The target is tRNA 5-hydroxyuridine methyltransferase from Bacillota. Its site consists largely of loops and neighboring helices, mixing charged and nonpolar side chains.

Target sequence: MNSIVNEQLQDYLRQLSKSKDETILELEEFAKNNHIPIVEPEVRQLLKMILLTEQPKSILEIGTAIGYSSIVMKKTCPAAKITTVENYEENANFARENFEKYGYDDIELIFGDGYEVMKNMDTKFDLIFIDAAKGQYIKYFEEAVRLSNKNSVIVCDNVLFRGMVCEKEFYEHRHRKITIVKRLREFLEIISDSSKYDTTIIPIDDGMSITKLK

Starting minibinder, 71 residues: RRRFDRFESIDDVYRFLRRRFPGDRGTEIRDILALAEDGDDDYEDLFEDYGGLDPDDEEVREFRRFFRRRR

In silico complex, binder last:
């Protein structure tokens, strides 16, 4: 069993979460046709709810891909200044095309390594969304904390890795030992330290963490 | 027999992995590349769920050589 949630329930929630927005539907088709992963519909709806509740004025995204989540966030909070970072040139080019095509030219795209770009930033963000290489989430989170103010929220996507993070039998199957699972376990423990953070970890799709600094 | 040029950039490798692993599994491409860049051969365990890597595939051999050249 490789799914965090019952697959029938997951499919049902995705059906309930289908967008009627033509821009969102076109971007979803673009991602499918180009084999570029984007957040699933139920995750998109959770992200929208976080934004509606938090009303951030500044957003940093690590992992632009085709610009899908950037555009979702801008549609939800039109007044927010969004900065998004992408490491792969082909993805960055897709995102630039999509931003221009759909009229989101005011989203700032930075082409570069997400960690290196964050290290060179000095500004604070109201919301930081991380969707990057999962084995690197500790260092991304450390930089996200530095780039946060006391009202900021940090959101990390795909934090549960198909549920493998909780498998006790993982260490008995050495040929399937994965550095990512070990690093994600450590990450989840760090953000769950209630002396430093108010964190919830939501088992939706491949997991999402939502953290506020104490 | 496929004719194959060397990978010249990280984007060439990214395109190779996207061709090999289309669809929902694409989120793991970033993880594979990050592990390979660090010289952590555990990235090969990520391929086990997808049928593994054929060691006789010229692109697979170039994938491994590309990251070794960068270290």
């Amino acid at each position: 069993m490789n799914s965090i949630v019952n697959e029938q329930l997951q499919d049902y929630l995705r059906q309930l979460s289908k967008s009627k927005d033509e821009t969102i539907l076109e971007l979803e088709e673009f991602a499918k046709n180009n084999h570029i992963p984007i957040v699933e519909p139920e995750v998109r709806q959770l992200l929208k709810m976080i934004l509606l509740t938090e009303q951030p004025k500044s957003i940093l995204e690590i992992g632009t891909a085709i610009g899908y989540s950037s555009i979702v966030m801008k549609k939800t909070c039109p007044a927010a200044k969004i900065t998004t970072v992408e490491n792969y040139e082909e993805n960055a080019n897709f995102a630039r095309e999509n931003f221009e095509k759909y009229g989101y030219d005011d989203i700032e795209l930075i082409f570069g390594d997400g960690y290196e770009v964050m290290k060179n930033m000095d500004t604070k963000f109201d919301l930081i969304f991380i969707d990057a290489a999962k084995g690197q989430y500790i260092k991304y989170f450390e930089e996200a904390v530095r780039l946060s103010n006391k009202n900021s929220v940090i959101v990390c996507d795909n934090v549960l890795f198909r549920g493998m993070v909780c498998e006790k039998e993982f260490y008995e199957h050495r040929h399937r030992k994965i550095t990512i699972v070990k690093r994600l376990r450590e990450f989840l423990e760090i953000i769950s330290d209630s002396s430093k953070y108010d964190t919830t970890i939501i088992p939706i799709d491949d997991g999402m963490s939502i953290t506020k600094l104490k | 027999r496929r004719r194959f040029d060397r990978f010249e950039s990280i984007d060439d490798v990214y395109r190779f992995l996207r061709r090999r692993f289309p669809g929902d599994r694409g989120t793991e491409i970033r993880d594979i590349l990050a592990l390979a860049e660090d010289g952590d051969d555990d990235y090969e365990d990520l391929f086990e769920d997808y049928g593994g890597l054929d060691p006789d595939d010229e692109e697979v051999r170039e994938f491994r050589r590309f990251f070794r050249r960068r270290r």

All structures and effects on binding here are computed by a predictive model rather than measured. Each round makes substitutions in the template, the best binder so far.

Round 1. Binder Arg30 forms a salt bridge with target Asp131, and Leu46 rests against target Phe161 and Ile180. Is R30S + L46V a predicted gain, loss or neutral change for binding?

Result: Neutral, so the template stays. Ser30 gives up the salt bridge but still meets target Ala133, while Val46 only grazes the target. Neither original side chain appears essential.

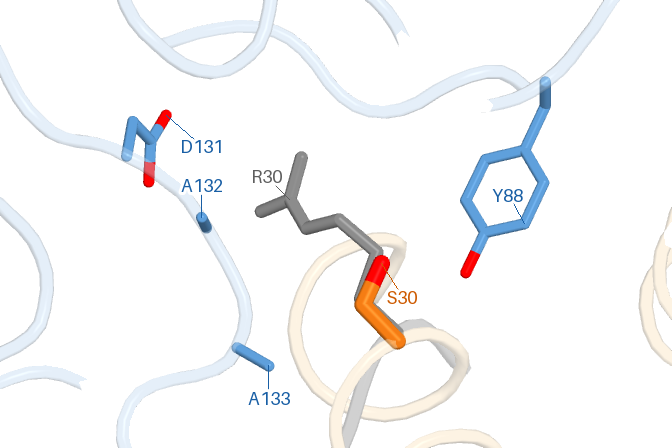
R30S beside target Asp131 and Ala133, with the old side chain gray, the new one orange and target residues blue. The close-ups each come from a single predicted structure, whose polar contacts are dashed; the text counts only contacts that most of the models share.

Round 2. Binder Asp11 hydrogen-bonds to the target backbone at Glu89 and Glu90, Arg15 pairs with Glu90, and Asp45 skims target residues His175 to Ile178. Can D11R + R15Y + D45Y be regarded as beneficial?

Result: No, it is predicted to be strongly detrimental. The variant cannot be placed reliably. Losing the polar contacts around target Glu90 may contribute, but no single substitution can be blamed.

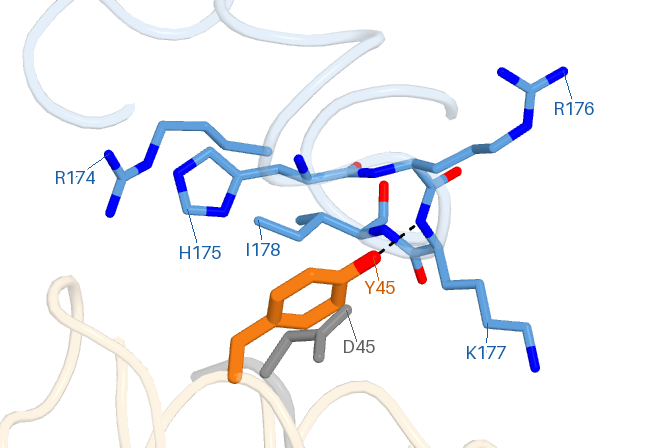
D45Y beside target residues Arg174 to Ile178.

Round 3. Binder Asp11, Arg30 and Leu46 contact the target around Glu89, Asp131 and Phe161, respectively. How does D11E + R30L + L46I compare with the template?

Result: It is predicted to underperform. No dependable binding arrangement emerges. R30L is the sharpest chemical change, removing a positive charge beside an acid, though its effect is not isolated.

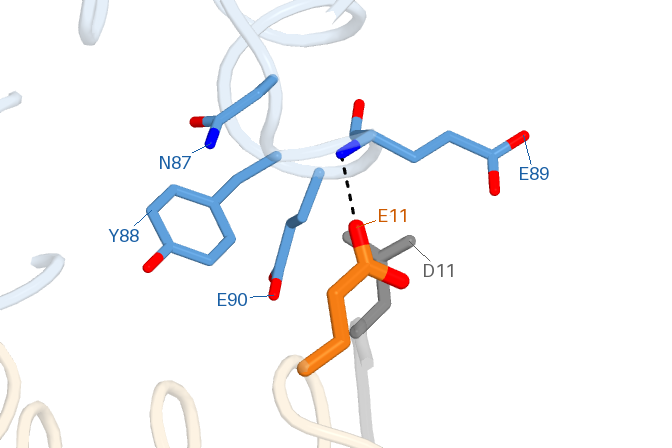
D11E beside target Asn87, Tyr88, Glu89 and Glu90.

Round 4. Binder Asp11 bonds to the backbone of target Glu89 and Glu90, while Asp38 scarcely reaches target Arg183. Is D11E + D38E a gain, a loss or neutral?

Result: A predicted gain, and this becomes the template. Glu11 keeps the backbone bonds and adds packing against target Tyr88, while Glu38 forms a salt bridge with Arg183. Glutamate's extra methylene probably supplies useful reach at one or both positions.

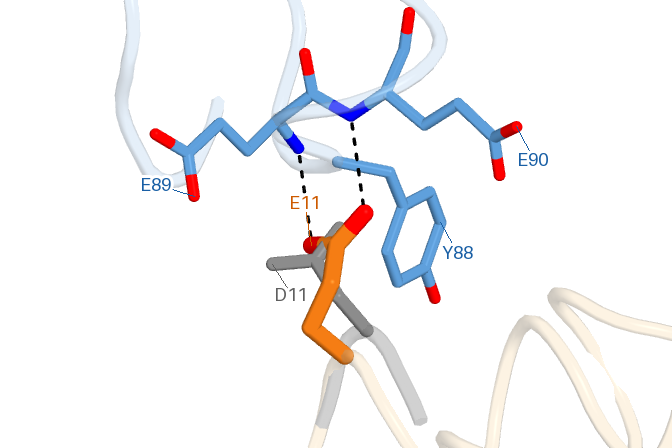
D11E beside target Tyr88, Glu89 and Glu90.

Round 5. Binder Gly23, in a loop, brushes target His35, and Gly26, in helix 3, brushes target Pro37. Can G23E + G26A be expected to help binding?

Result: No, the prediction is much worse. The binder's placement becomes uncertain, leaving no contacts to explain the loss. One of these positions may need glycine's small size, or an acid may be unwelcome at 23.

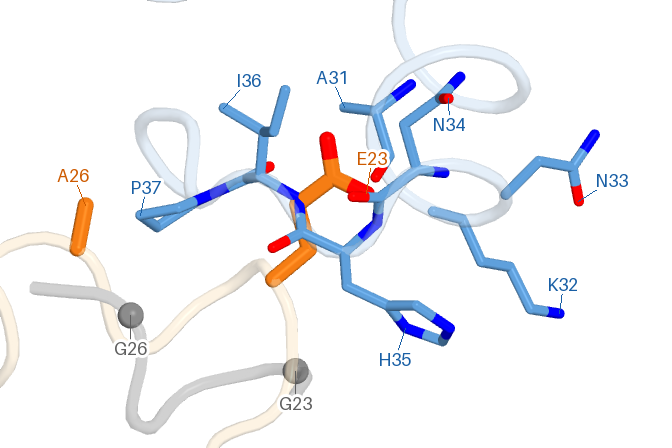
G23E + G26A laid onto the template's pose, near target His35 and Pro37.

Round 6. Binder Tyr14 lies against target Tyr88 and hydrogen-bonds to Asn91, while binder Glu48 has no steady partner. How does Y14M + E48Y fare against the template?

Result: It is predicted to roughly match the template, which stays. Met14 retains the Tyr88 contact but loses Asn91, which binder Arg18 picks up, and Tyr48 meets target His175. These changes may offset each other.

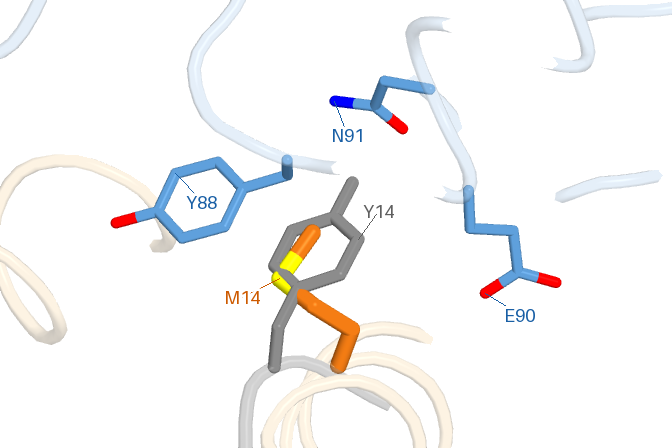
Y14M beside target Tyr88, Glu90 and Asn91.

Round 7. Binder Glu11 bonds to the backbone of target Glu89 and Glu90, and Arg30 pairs with target Asp131. Does E11R + R30W count as a gain, a loss or neutral?

Result: A predicted loss. Trp30 finds packing against target Pro37 and Tyr88, but the salt bridge is gone and Arg11 loses the backbone bonds. The added nonpolar contact apparently cannot replace these polar interactions.

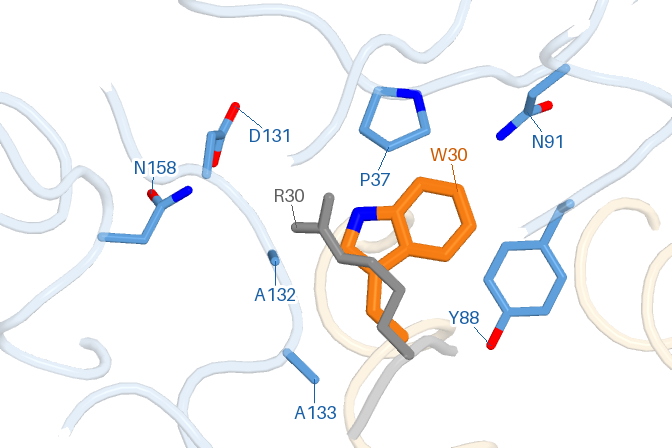
R30W among target Pro37, Tyr88, Asp131 and Ala133.

Round 8. Binder Arg19 has no lasting target contact, Gly23 grazes target His35, and Thr27 rests on target Pro37. Can R19F + G23Q + T27S be regarded as beneficial?

Result: Yes, it is predicted to be beneficial and becomes the template. Phe19 and binder Arg18 now lie against His35, while Gln23 and Ser27 make only light contact. The aromatic packing is a plausible cause, although it is not tested alone.

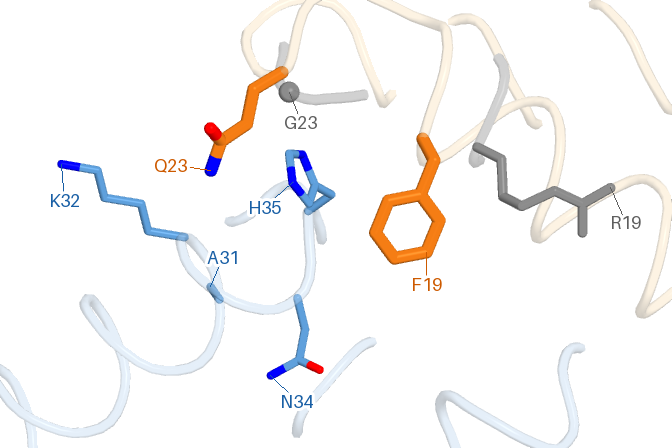
R19F + G23Q near target Lys32, Asn34 and His35.

Round 9. Binder Gln23 skims the target around His35, Asp49 now pairs with target Lys177, and Tyr50 hydrogen-bonds to target Arg162. How does Q23P + D49E + Y50F affect the binder?

Result: Predicted binding is about the same, and the template stays. Pro23 has no steady partner, Glu49 meets target Met164, and Phe50 lies against target Phe161, Arg162 and Met164. New packing may balance the lost polar bonds.

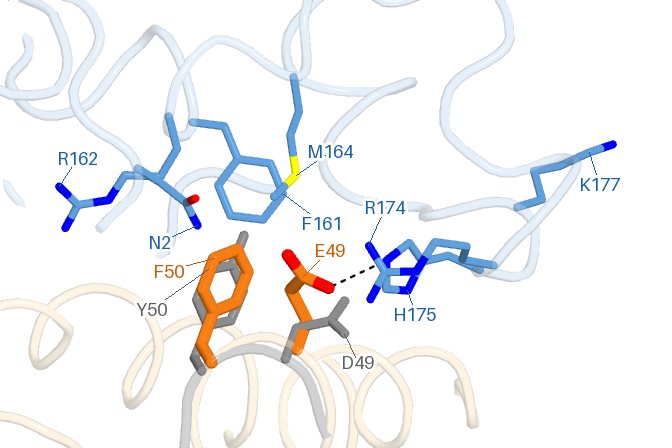
D49E + Y50F near target Phe161, Arg162, Met164 and Lys177.

Round 10. Binder Leu33 sits against target Tyr88, and Asp49 forms a salt bridge with target Lys177. Is L33I + D49Y a gain, a loss or neutral?

Result: Neutral in the prediction, and not carried forward. Ile33 preserves the Tyr88 contact, while Tyr49 only brushes target Met164. As in the previous round, the salt bridge from position 49 seems dispensable.

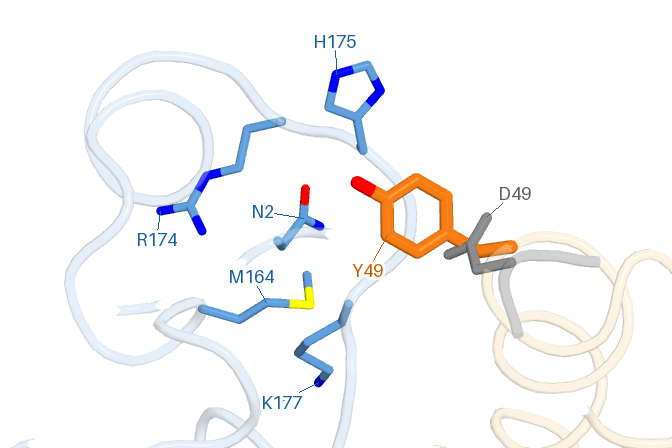
D49Y near target Met164 and Lys177.

Round 11. Binder Tyr14 contacts target Tyr88 and Asn91, Glu28 pairs with target Lys134 and rests on Phe161, and Tyr50 bonds to target Arg162. Can Y14M + E28S + Y50P be expected to improve engagement?

Result: No, a large loss is predicted. Met14 still meets Tyr88, but Ser28 hardly reaches the target and Pro50 has no steady contact. Since Y14M was tolerated earlier, the likelier causes are the lost acid at 28 and a proline straining helix 4.

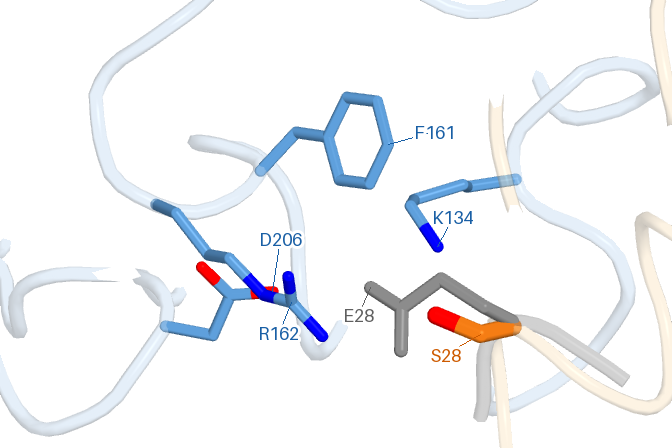
E28S near target Lys134, Phe161, Arg162 and Asp206.

Round 12. Binder Arg15 and Arg18 both pair with target Glu90, and Arg18 also contacts target Asn34, His35 and Ile36. How does R15G + R18A compare with the template?

Result: It is expected to underperform. The salt bridges disappear, as do binder Glu11's bonds to the target backbone. This suggests that the arginines help position helix 2.

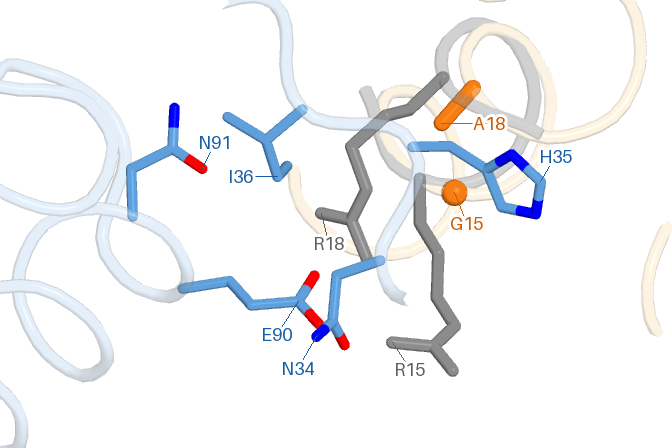
R15G + R18A near target Asn34, His35, Ile36 and Glu90.

Round 13. Binder Tyr14 contacts target Tyr88 and Asn91, while the binder's loop residue Asp24 has no steady partner. Is Y14H + D24L a gain, a loss or neutral?

Result: A large predicted gain, giving a new template. His14 keeps the Tyr88 contact, and Leu24 only grazes target Pro37 and Arg162. Nearby, the backbone of binder Gln23 bonds to Arg162, and binder Arg25 pairs with target Asp205. The benefit may come from a better-seated loop, but neither substitution can take sole credit.

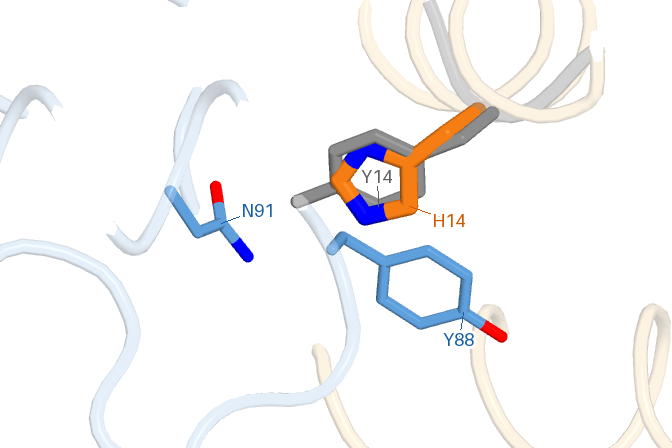
Y14H beside target Tyr88 and Asn91.

Round 14. Binder Arg18 links target Asn34 and Glu90, Asp31 pairs with target Lys134 and bonds to the backbone there and at Gly135, and Leu35 covers target Thr179 and Ile180. Can R18H + D31Y + L35A be considered beneficial?

Result: No, it is predicted to be highly detrimental. The model finds no trustworthy placement, plausibly because charge pairing and nonpolar packing are removed together.

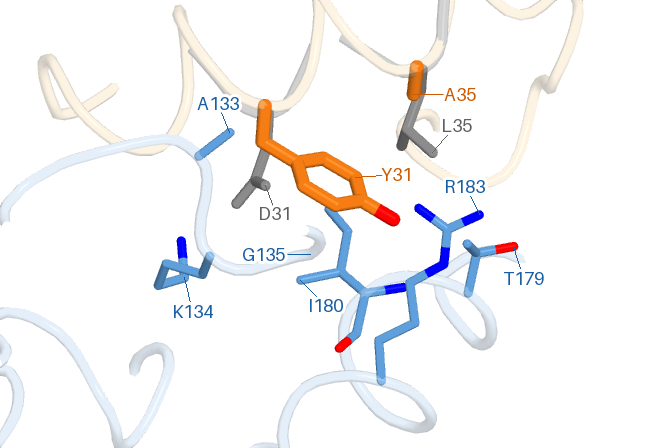
D31Y + L35A laid onto the template's pose, near target Lys134, Gly135, Thr179 and Ile180.

Round 15. Binder Arg18 and Asp31 form salt bridges with target Glu90 and Lys134, respectively, and both bond to the target backbone. How does R18F + D31L fare against the template?

Result: It is predicted to fall far short, with no reliable bound arrangement. Nonpolar side chains cannot make those bonds, so at least one of these charged residues is probably important.

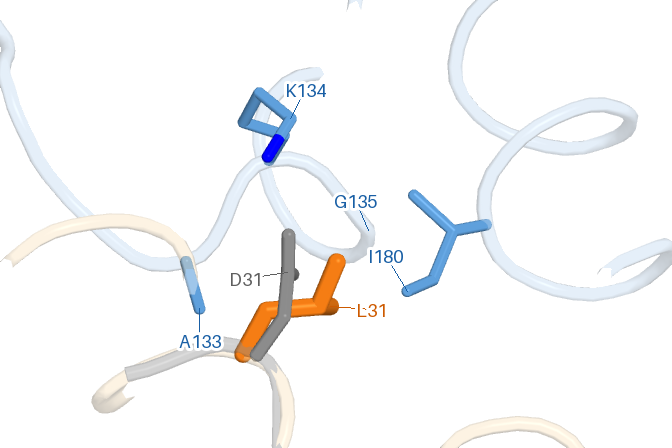
D31L laid onto the template's pose, near target Ala133, Lys134, Gly135 and Ile180.

The best design overall comes from round 13 and is predicted to bind far better than the start. It carries D11E + Y14H + R19F + G23Q + D24L + T27S + D38E.

Final sequence: RRRFDRFESIEDVHRFLRFRFPQLRGSEIRDILALAEEGDDDYEDLFEDYGGLDPDDEEVREFRRFFRRRR

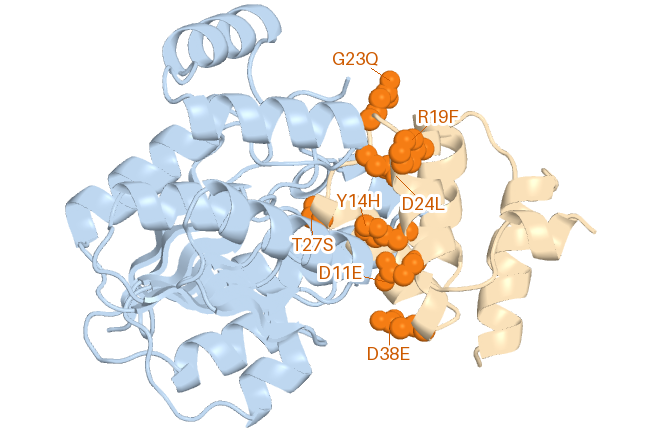
The final complex, with the target pale blue, the binder pale orange and side chains that differ from the start as orange spheres.

The predictions favor a binder that matches local charges and bonds to the target's backbone, though every inference rests on combined substitutions. On binder helix 2, that means glutamate at 11 for the backbone of target Glu89 and Glu90, arginines at 15 and 18 for Glu90, histidine at 14 against target Tyr88, and phenylalanine at 19 against target His35. In the following loop, the favored design has leucine at 24 and an arginine at 25 facing target Asp205 and Asp206.

On helix 3, the predictions favor acids at 28, 31 and 38 for target Arg162, Lys134 and Arg183, with aliphatic side chains at 33 and 35 for target Tyr88 and Ile180. Binder position 49 appears tolerant. Changes to avoid, each seen only in variants predicted to be worse, include arginine at 11, bulky nonpolar residues at 30, proline within helix 4, G23E + G26A, and removal of the charges at 15, 18, 28 or 31.